Mutational analysis of a nanobody against a glyoxalase-family protein

The target is a glyoxalase/fosfomycin resistance/dioxygenase domain-containing protein from the Terrabacteria group.

Target sequence: MAFRFEAAFVTISAFNLEEITQFYRQFFQQEPIGAKPHSYVEFYVANLCLGIFRPHESSKEEFARVGKNPMSICLEVSDLDEAIARITALGYAPPGGVIHTPHGREVYAYDPEQNRLILHQSWS

Starting nanobody, numbered sequentially rather than by an antibody scheme: QVQLVESGGGLVQAGGSLRLSCVVSGSITDDNVMGWYRQAPGKQRELVAAISMQGNIYYVDSVKGRFTISKDNAKKTVYLQMNSLKPEDTADYFCNLLNVDSPSESVWGQGTQVTVSS

Backbone model:
Amino acid sequence: MAFRFEAAFVTISAFNLEEITQFYRQFFQQEPIGAKPHSYVEFYVANLCLGIFRPHESSKEEFARVGKNPMSICLEVSDLDEAIARITALGYAPPGGVIHTPHGREVYAYDPEQNRLILHQSWS
Amino acid sequence: QVQLVESGGGLVQAGGSLRLSCVVSGSITDDNVMGWYRQAPGKQRELVAAISMQGNIYYVDSVKGRFTISKDNAKKTVYLQMNSLKPEDTADYFCNLLNVDSPSESVWGQGTQVTVSS
């Protein structure tokens, strides 16, 4: 092959970077890493690098939400009920209920920018 | 040190109503969320409803439209109004206080039994 991938990250956009940074700081119980003033933060949770950036004003329409986003951030949690209580306390209670899956239980939650978080707890 | 005391459980016929209360002794902060959980015999304990100090609320689907969680900050009390009760709602009901910044320090009450007869 003529090239190789040097790194891979997931990024999401946020028009209110401060608000979403505070949400993930409290939800993940960690401080952001690699933050740049007013434009970009990173979180490392489990085996995921999540980057969050504020779009440039000239790119606002590119990142404006127009419909349902097919992508989700899937988070395997040790206690789904506690995760639900925590995100509720942060102001973002899941609008739907718990779904039973072949491997456990899950719920769809949404961050301050309406990105879907799938919170899943495996059968133990 | 925080303590939680539940009350209001009992025996009721299907279709009936009960109101559970959870009184908190000790400090409550804006970082707290109160939850009602239930545990039926032979089942795992499950979240039923939660309310944050800012008034954000969650319900499990099986109780939506039938149960209402509320709080009285002056009395440090959280309520669960349970209407249209079904036999499937039979369980021990537990109050829980969680702090988002110290989630390992959650506090549980002793529980109150709710029995719904056919």

All structures and binding outcomes here are computed predictions, not measurements.

Design 1 introduces Y58→W in the nanobody's CDR2, where tyrosine rests against target I84 and P94. With this mutation, the target is predicted to be held more tightly. Tryptophan keeps both contacts and adds target V98, so its larger ring probably covers more of this hydrophobic patch between helix and loop. Elsewhere, binder N56 gains target T88, while binder L98 and V100 lose target A85 and A89, respectively. This design becomes the parent, the basis for further mutation.

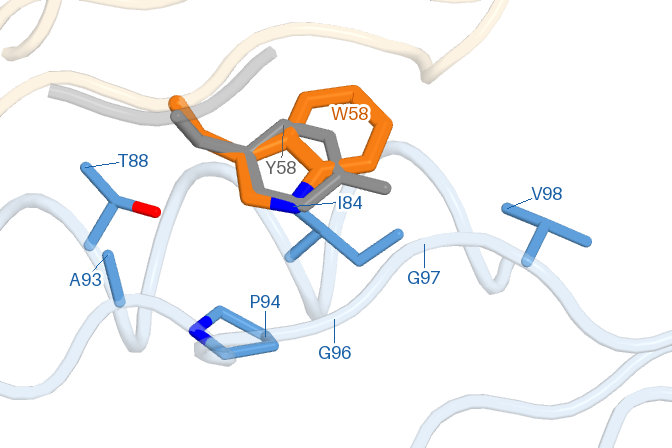
Y58→W near target I84, P94 and V98, with the old side chain gray, the new one orange and target residues blue. The close-ups each come from a single predicted structure, whose polar contacts are dashed; the text follows the consensus of the predictions, so the two can differ.

Design 2 makes S102→L in CDR3, where serine has no consistent target contact. The variant is expected to bind about as well as the parent. Leucine only grazes target Q29, probably burying too little surface to matter, and is not kept.

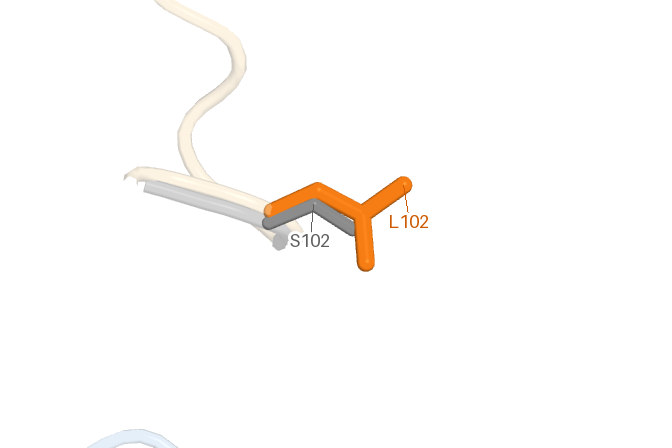
S102→L, with no target residue close enough to be drawn.

Design 3 places D101→Q at a CDR3 aspartate that lightly touches target Q26 and Q29. Predicted affinity falls below that of the parent, which is retained. Glutamine brushes only Q29, and binder P103 loses target R86. The longer side chain may disturb the loop, although these small changes do not clearly explain the decline.

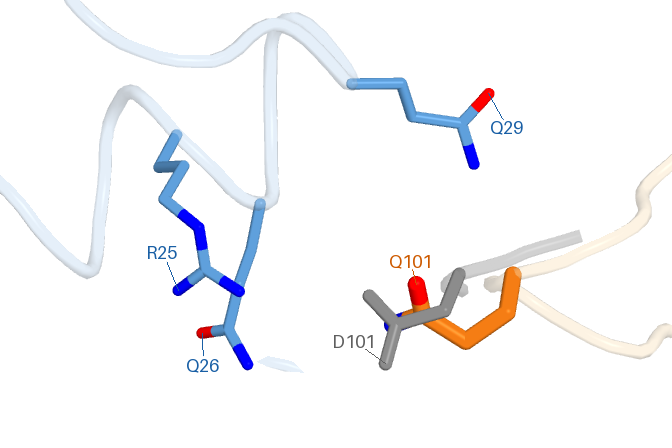
D101→Q beside target R25, Q26 and Q29.

Design 4 combines W58→F + D101→N + S102→R. In the parent, W58 covers target I84, P94 and V98, D101 skims target Q26 and Q29, and S102 has no regular partner. The set is computed to underperform the parent by a wide margin and is dropped. F58 loses target V98, N101 keeps the faint contacts and R102 finds none. Binder L98 and V100 regain target A85 and A89, while binder P103 leaves target R86. The smaller ring may contribute, but no mutation is isolated.

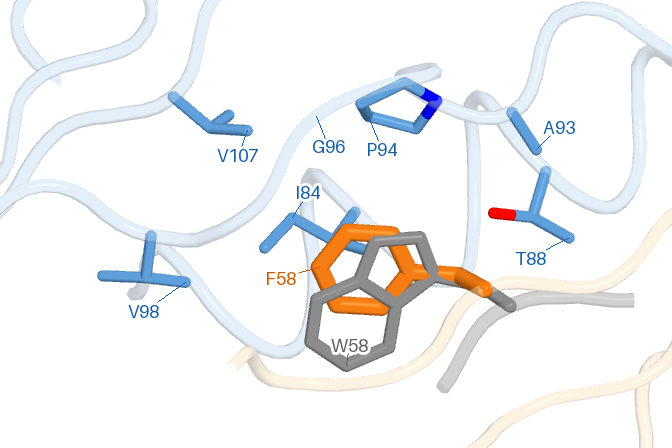
W58→F among target I84, P94 and V98.

Design 5 tests D101→S, replacing the aspartate at the edge of target Q26 and Q29. The binder is modelled as a hit comparable to the parent, which stays in place. Serine retains a slight contact with Q29, suggesting that the negative charge is dispensable.

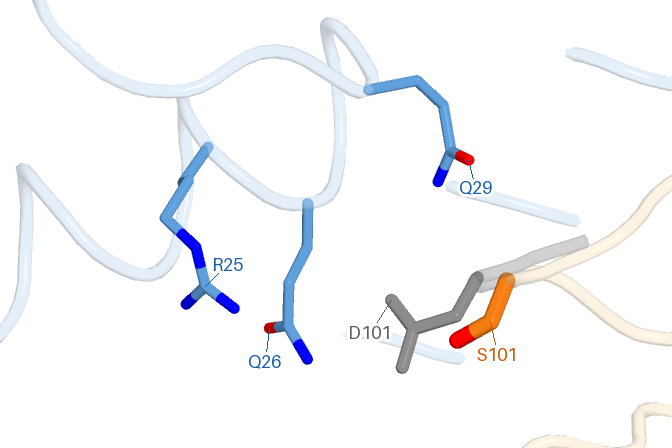
D101→S beside target R25, Q26 and Q29.

Design 6 applies S102→K to the CDR3 serine that lacks a stable partner. The mutation has essentially no predicted effect on binding and is not kept. Lysine just reaches target Q29 and apparently finds no acidic group to pair with.

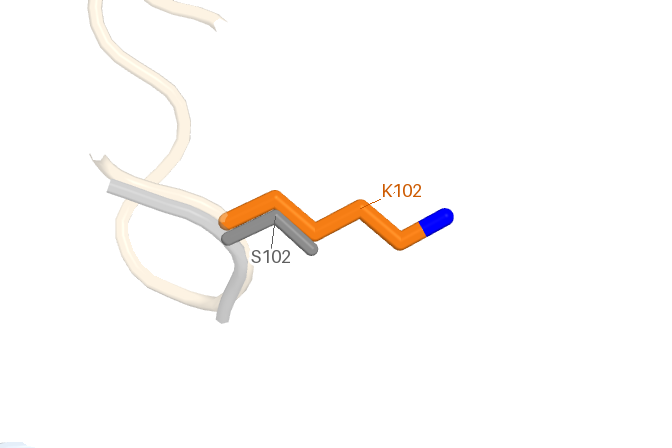
S102→K, with no target residue near enough to show.

Design 7 makes V33→F in CDR1, where valine sits against A85 and A89 on a target helix. Were it adopted, the target is predicted to be held far more weakly, so valine stays. The variant cannot be placed reliably on the target. The two alanines probably allow the helix to approach too closely to accommodate a phenyl ring.

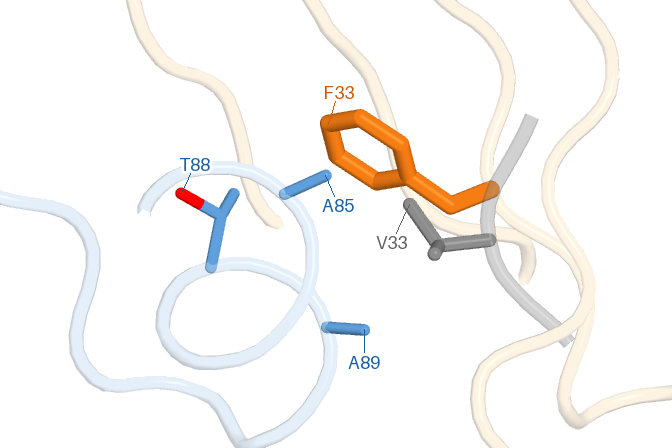
V33→F near target A85, T88 and A89.

Design 8 combines N56→L + W58→Q + V100→W. Binder N56 contacts target T88 and G91, and W58 covers target I84, P94 and V98. In CDR3, V100 lies against target R86 and makes a backbone hydrogen bond to target Q29. The variant is expected to be much less able to bind and is discarded. No dependable binding geometry emerges. Loss of the aromatic ring at 58 and crowding at 100 are plausible causes, but the three effects cannot be separated.

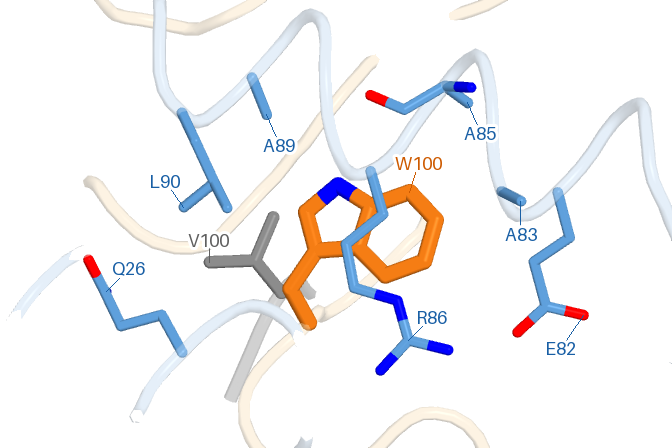
V100→W overlaid on the parent's pose, near target Q26, R86, A89 and L90.

Design 9 introduces L98→H at a CDR3 leucine lying against target E82 and R86. Computed affinity is greatly diminished, and the parent stands. The variant's position on the target is uncertain. Leucine probably fits the aliphatic parts of these charged side chains in a way that a flat, polar ring cannot.

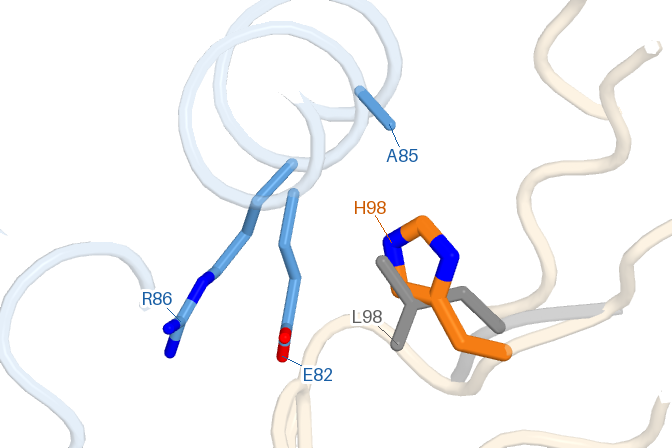
L98→H overlaid on the parent's pose, near target E82, A85 and R86.

Design 10 makes Q54→V in CDR2, where glutamine only brushes target A89. The design matches the parent in predicted binding and is not carried forward. Valine makes no lasting contact, suggesting that this side chain contributes little.

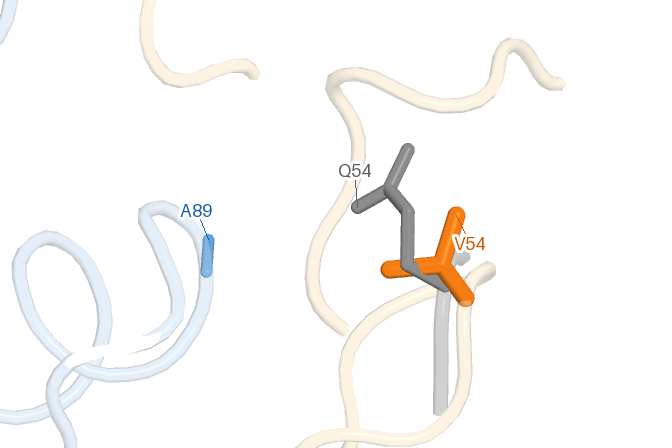
Q54→V near target A89.

Design 11 tests I57→T at a CDR2 residue in marginal contact with target T88 and A93. This binder is modelled as a weaker hit than the parent and is set aside. Threonine keeps both light contacts, but binder N56 loses target T88 and binder L98 gains target A85. Isoleucine may act indirectly, by positioning its neighbours.

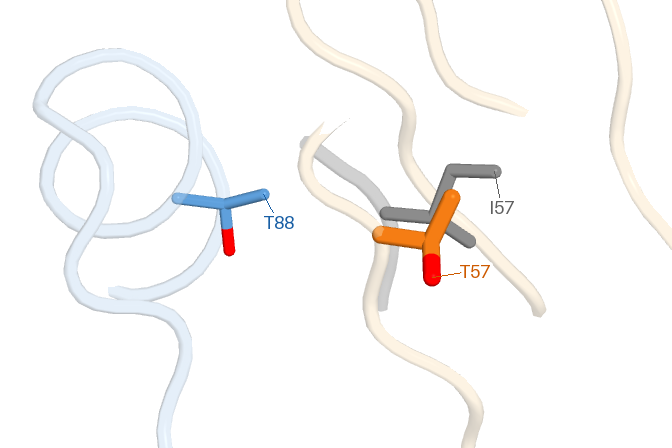
I57→T near target T88.

Design 12 applies L98→I to the leucine that meets target E82 and R86. The change is predicted to be strongly unfavorable and is not kept. Isoleucine contacts target A85 instead. Binder N56 gains a hydrogen bond to the target T88 backbone, binder V100 gains target A89, and binder P103 loses target R86. Because the two isomers are similarly hydrophobic, side-chain shape probably matters here.

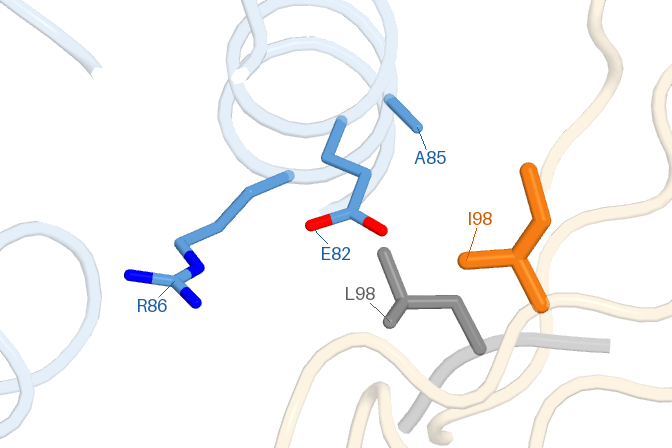
L98→I beside target E82, A85 and R86.

Design 13 combines D31→N + S52→Y + P103→L, one in each CDR. D31 grazes target Q26, S52 rests on target A89, and P103 meets target R86. With these mutations, the target is expected to be held far more weakly, so the parent is retained. The prediction settles on no reliable complex. Tyrosine may be too large for the space beside A89, although it is not tested alone.

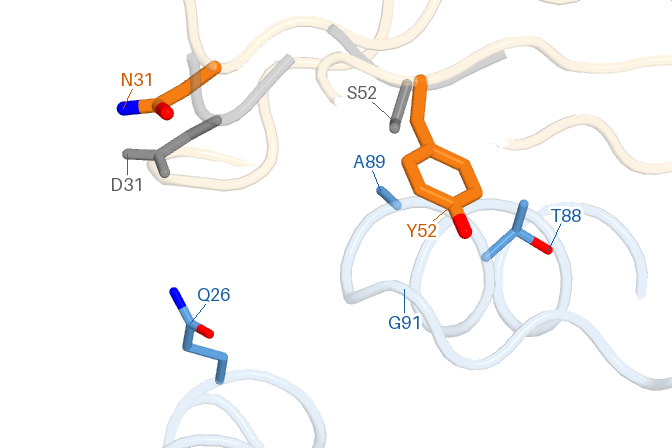
S52→Y and D31→N with target Q26, T88, A89 and G91.

Design 14 makes S52→D + N56→S + W58→F in CDR2. S52 touches target A89, N56 touches target T88 and G91, and W58 spans target I84, P94 and V98. The variant is predicted to be much less able to bind and is dropped. Its contacts cannot be assigned with confidence. A charge beside an uncharged surface and two smaller contact residues could each contribute.

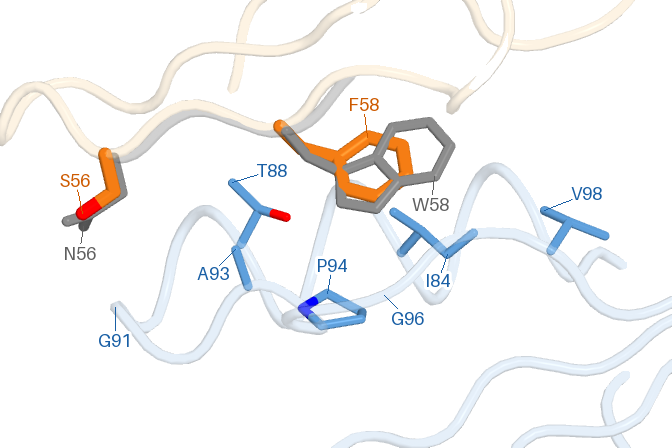
W58→F and N56→S overlaid on the parent's pose, near target I84, T88, G91, P94 and V98.

Design 15 introduces D31→A at the CDR1 aspartate that skims target Q26. Predicted affinity improves over the parent. Alanine has no persistent target contact, and binder P103 loses target R86, so the contacts do not explain the gain. Removing an unpaired charge at the rim may lower the cost of shedding water. This design becomes the parent.

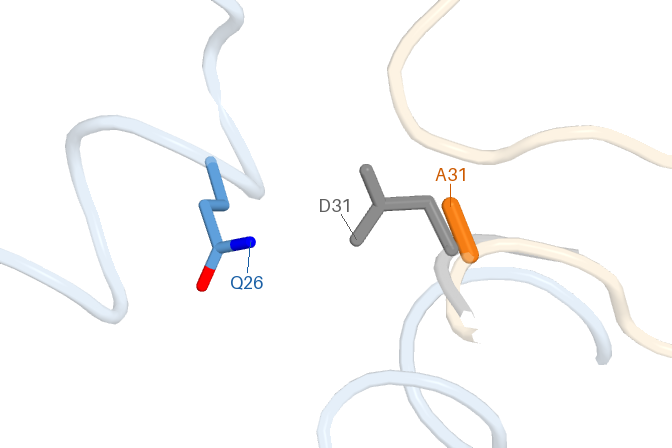
D31→A near target Q26.

Design 16 tests S52→N at the serine against target A89. In computed binding it matches the parent, which is retained. Asparagine keeps that contact and hydrogen bonds to the backbone of target T88 and A89. Binder L98 trades target E82 for A85, and binder V100 gains target A89 and L90, but binder Y37 and N56 lose target D81 and T88, respectively. The gains and losses appear to cancel.

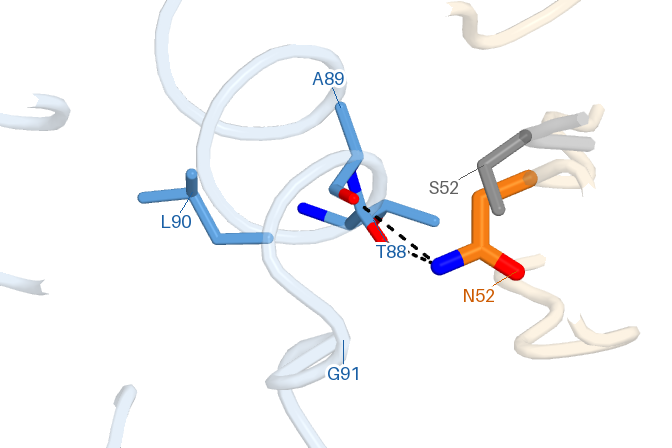
S52→N beside target T88, A89, L90 and G91.

Design 17 combines D101→N + S102→L + E105→G in CDR3. In the current parent, D101 brushes target Q29, S102 makes a backbone hydrogen bond to target R86, and E105 has no regular contact. The binder is modelled as a stronger hit and becomes the parent. N101 lightly touches target Q26 and Q29, L102 keeps the backbone bond, and G105 remains unengaged. With contacts so little changed, the removal of two negative charges or altered loop flexibility may be responsible, and no single mutation can be credited.

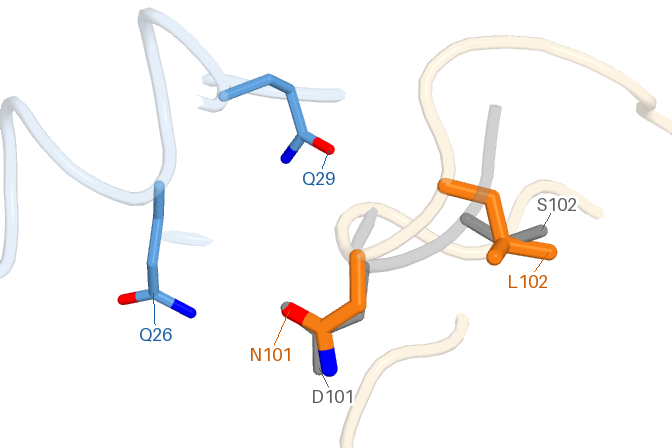
S102→L and D101→N with target Q26 and Q29.

Design 18 makes V33→I + S52→D + N101→S. V33 lies against target A85 and A89, S52 also meets A89, and N101 grazes target Q26 and Q29. The combination is predicted to be strongly unfavorable and is discarded. No trustworthy binding mode is found. Added bulk and charge near A89 may together disrupt the fit to the helix.

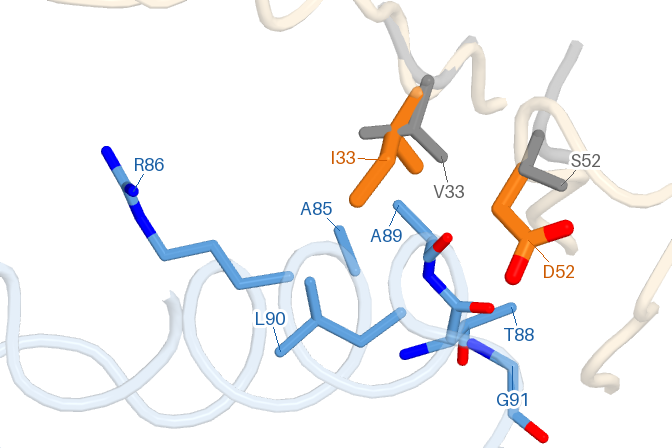
V33→I and S52→D overlaid on the parent's pose, near target A85, T88 and A89.

Design 17 is the best overall and is predicted to bind far better than the starting nanobody, with a confidently modelled interface. It carries D31→A + Y58→W + D101→N + S102→L + E105→G.

Final sequence: QVQLVESGGGLVQAGGSLRLSCVVSGSITDANVMGWYRQAPGKQRELVAAISMQGNIWYVDSVKGRFTISKDNAKKTVYLQMNSLKPEDTADYFCNLLNVNLPSGSVWGQGTQVTVSS

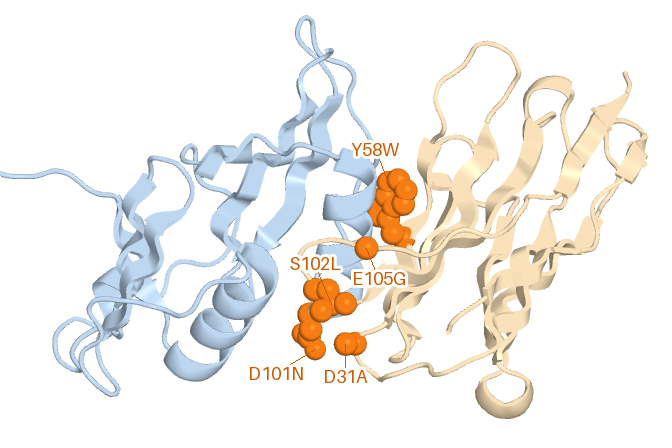
The final complex, with the target pale blue, the binder pale orange and side chains that differ from the start as orange spheres.

The predictions favor a binder that fits closely along the target's D81–L90 helix and covers the following loop. Tryptophan is preferred at binder position 58, where in the final complex it contacts target I84, T88, A93, P94 and V98 and hydrogen bonds to the G96 backbone. The helix is best matched by a compact valine at binder position 33, a small neutral serine or asparagine at 52, and leucine at 98. Binder N56 meets target T88 and G91, apparently supported by isoleucine at 57. In the framework, Y37 and L47 engage target D81, and K64 bonds to the target P95 backbone. Binder V100 and L102 make backbone hydrogen bonds to target R86, with V100 also bonding to target Q29.

At the rim, the predictions favor fewer acidic binder residues, although only D31→A shows a benefit in isolation, and positions 54 and 102 tolerate the single mutations tried. They disfavor phenylalanine at 33, histidine or isoleucine at 98, threonine at 57 and glutamine at 101. On the evidence of combined mutations only, they also argue against tyrosine or aspartate at 52 and phenylalanine or glutamine at 58.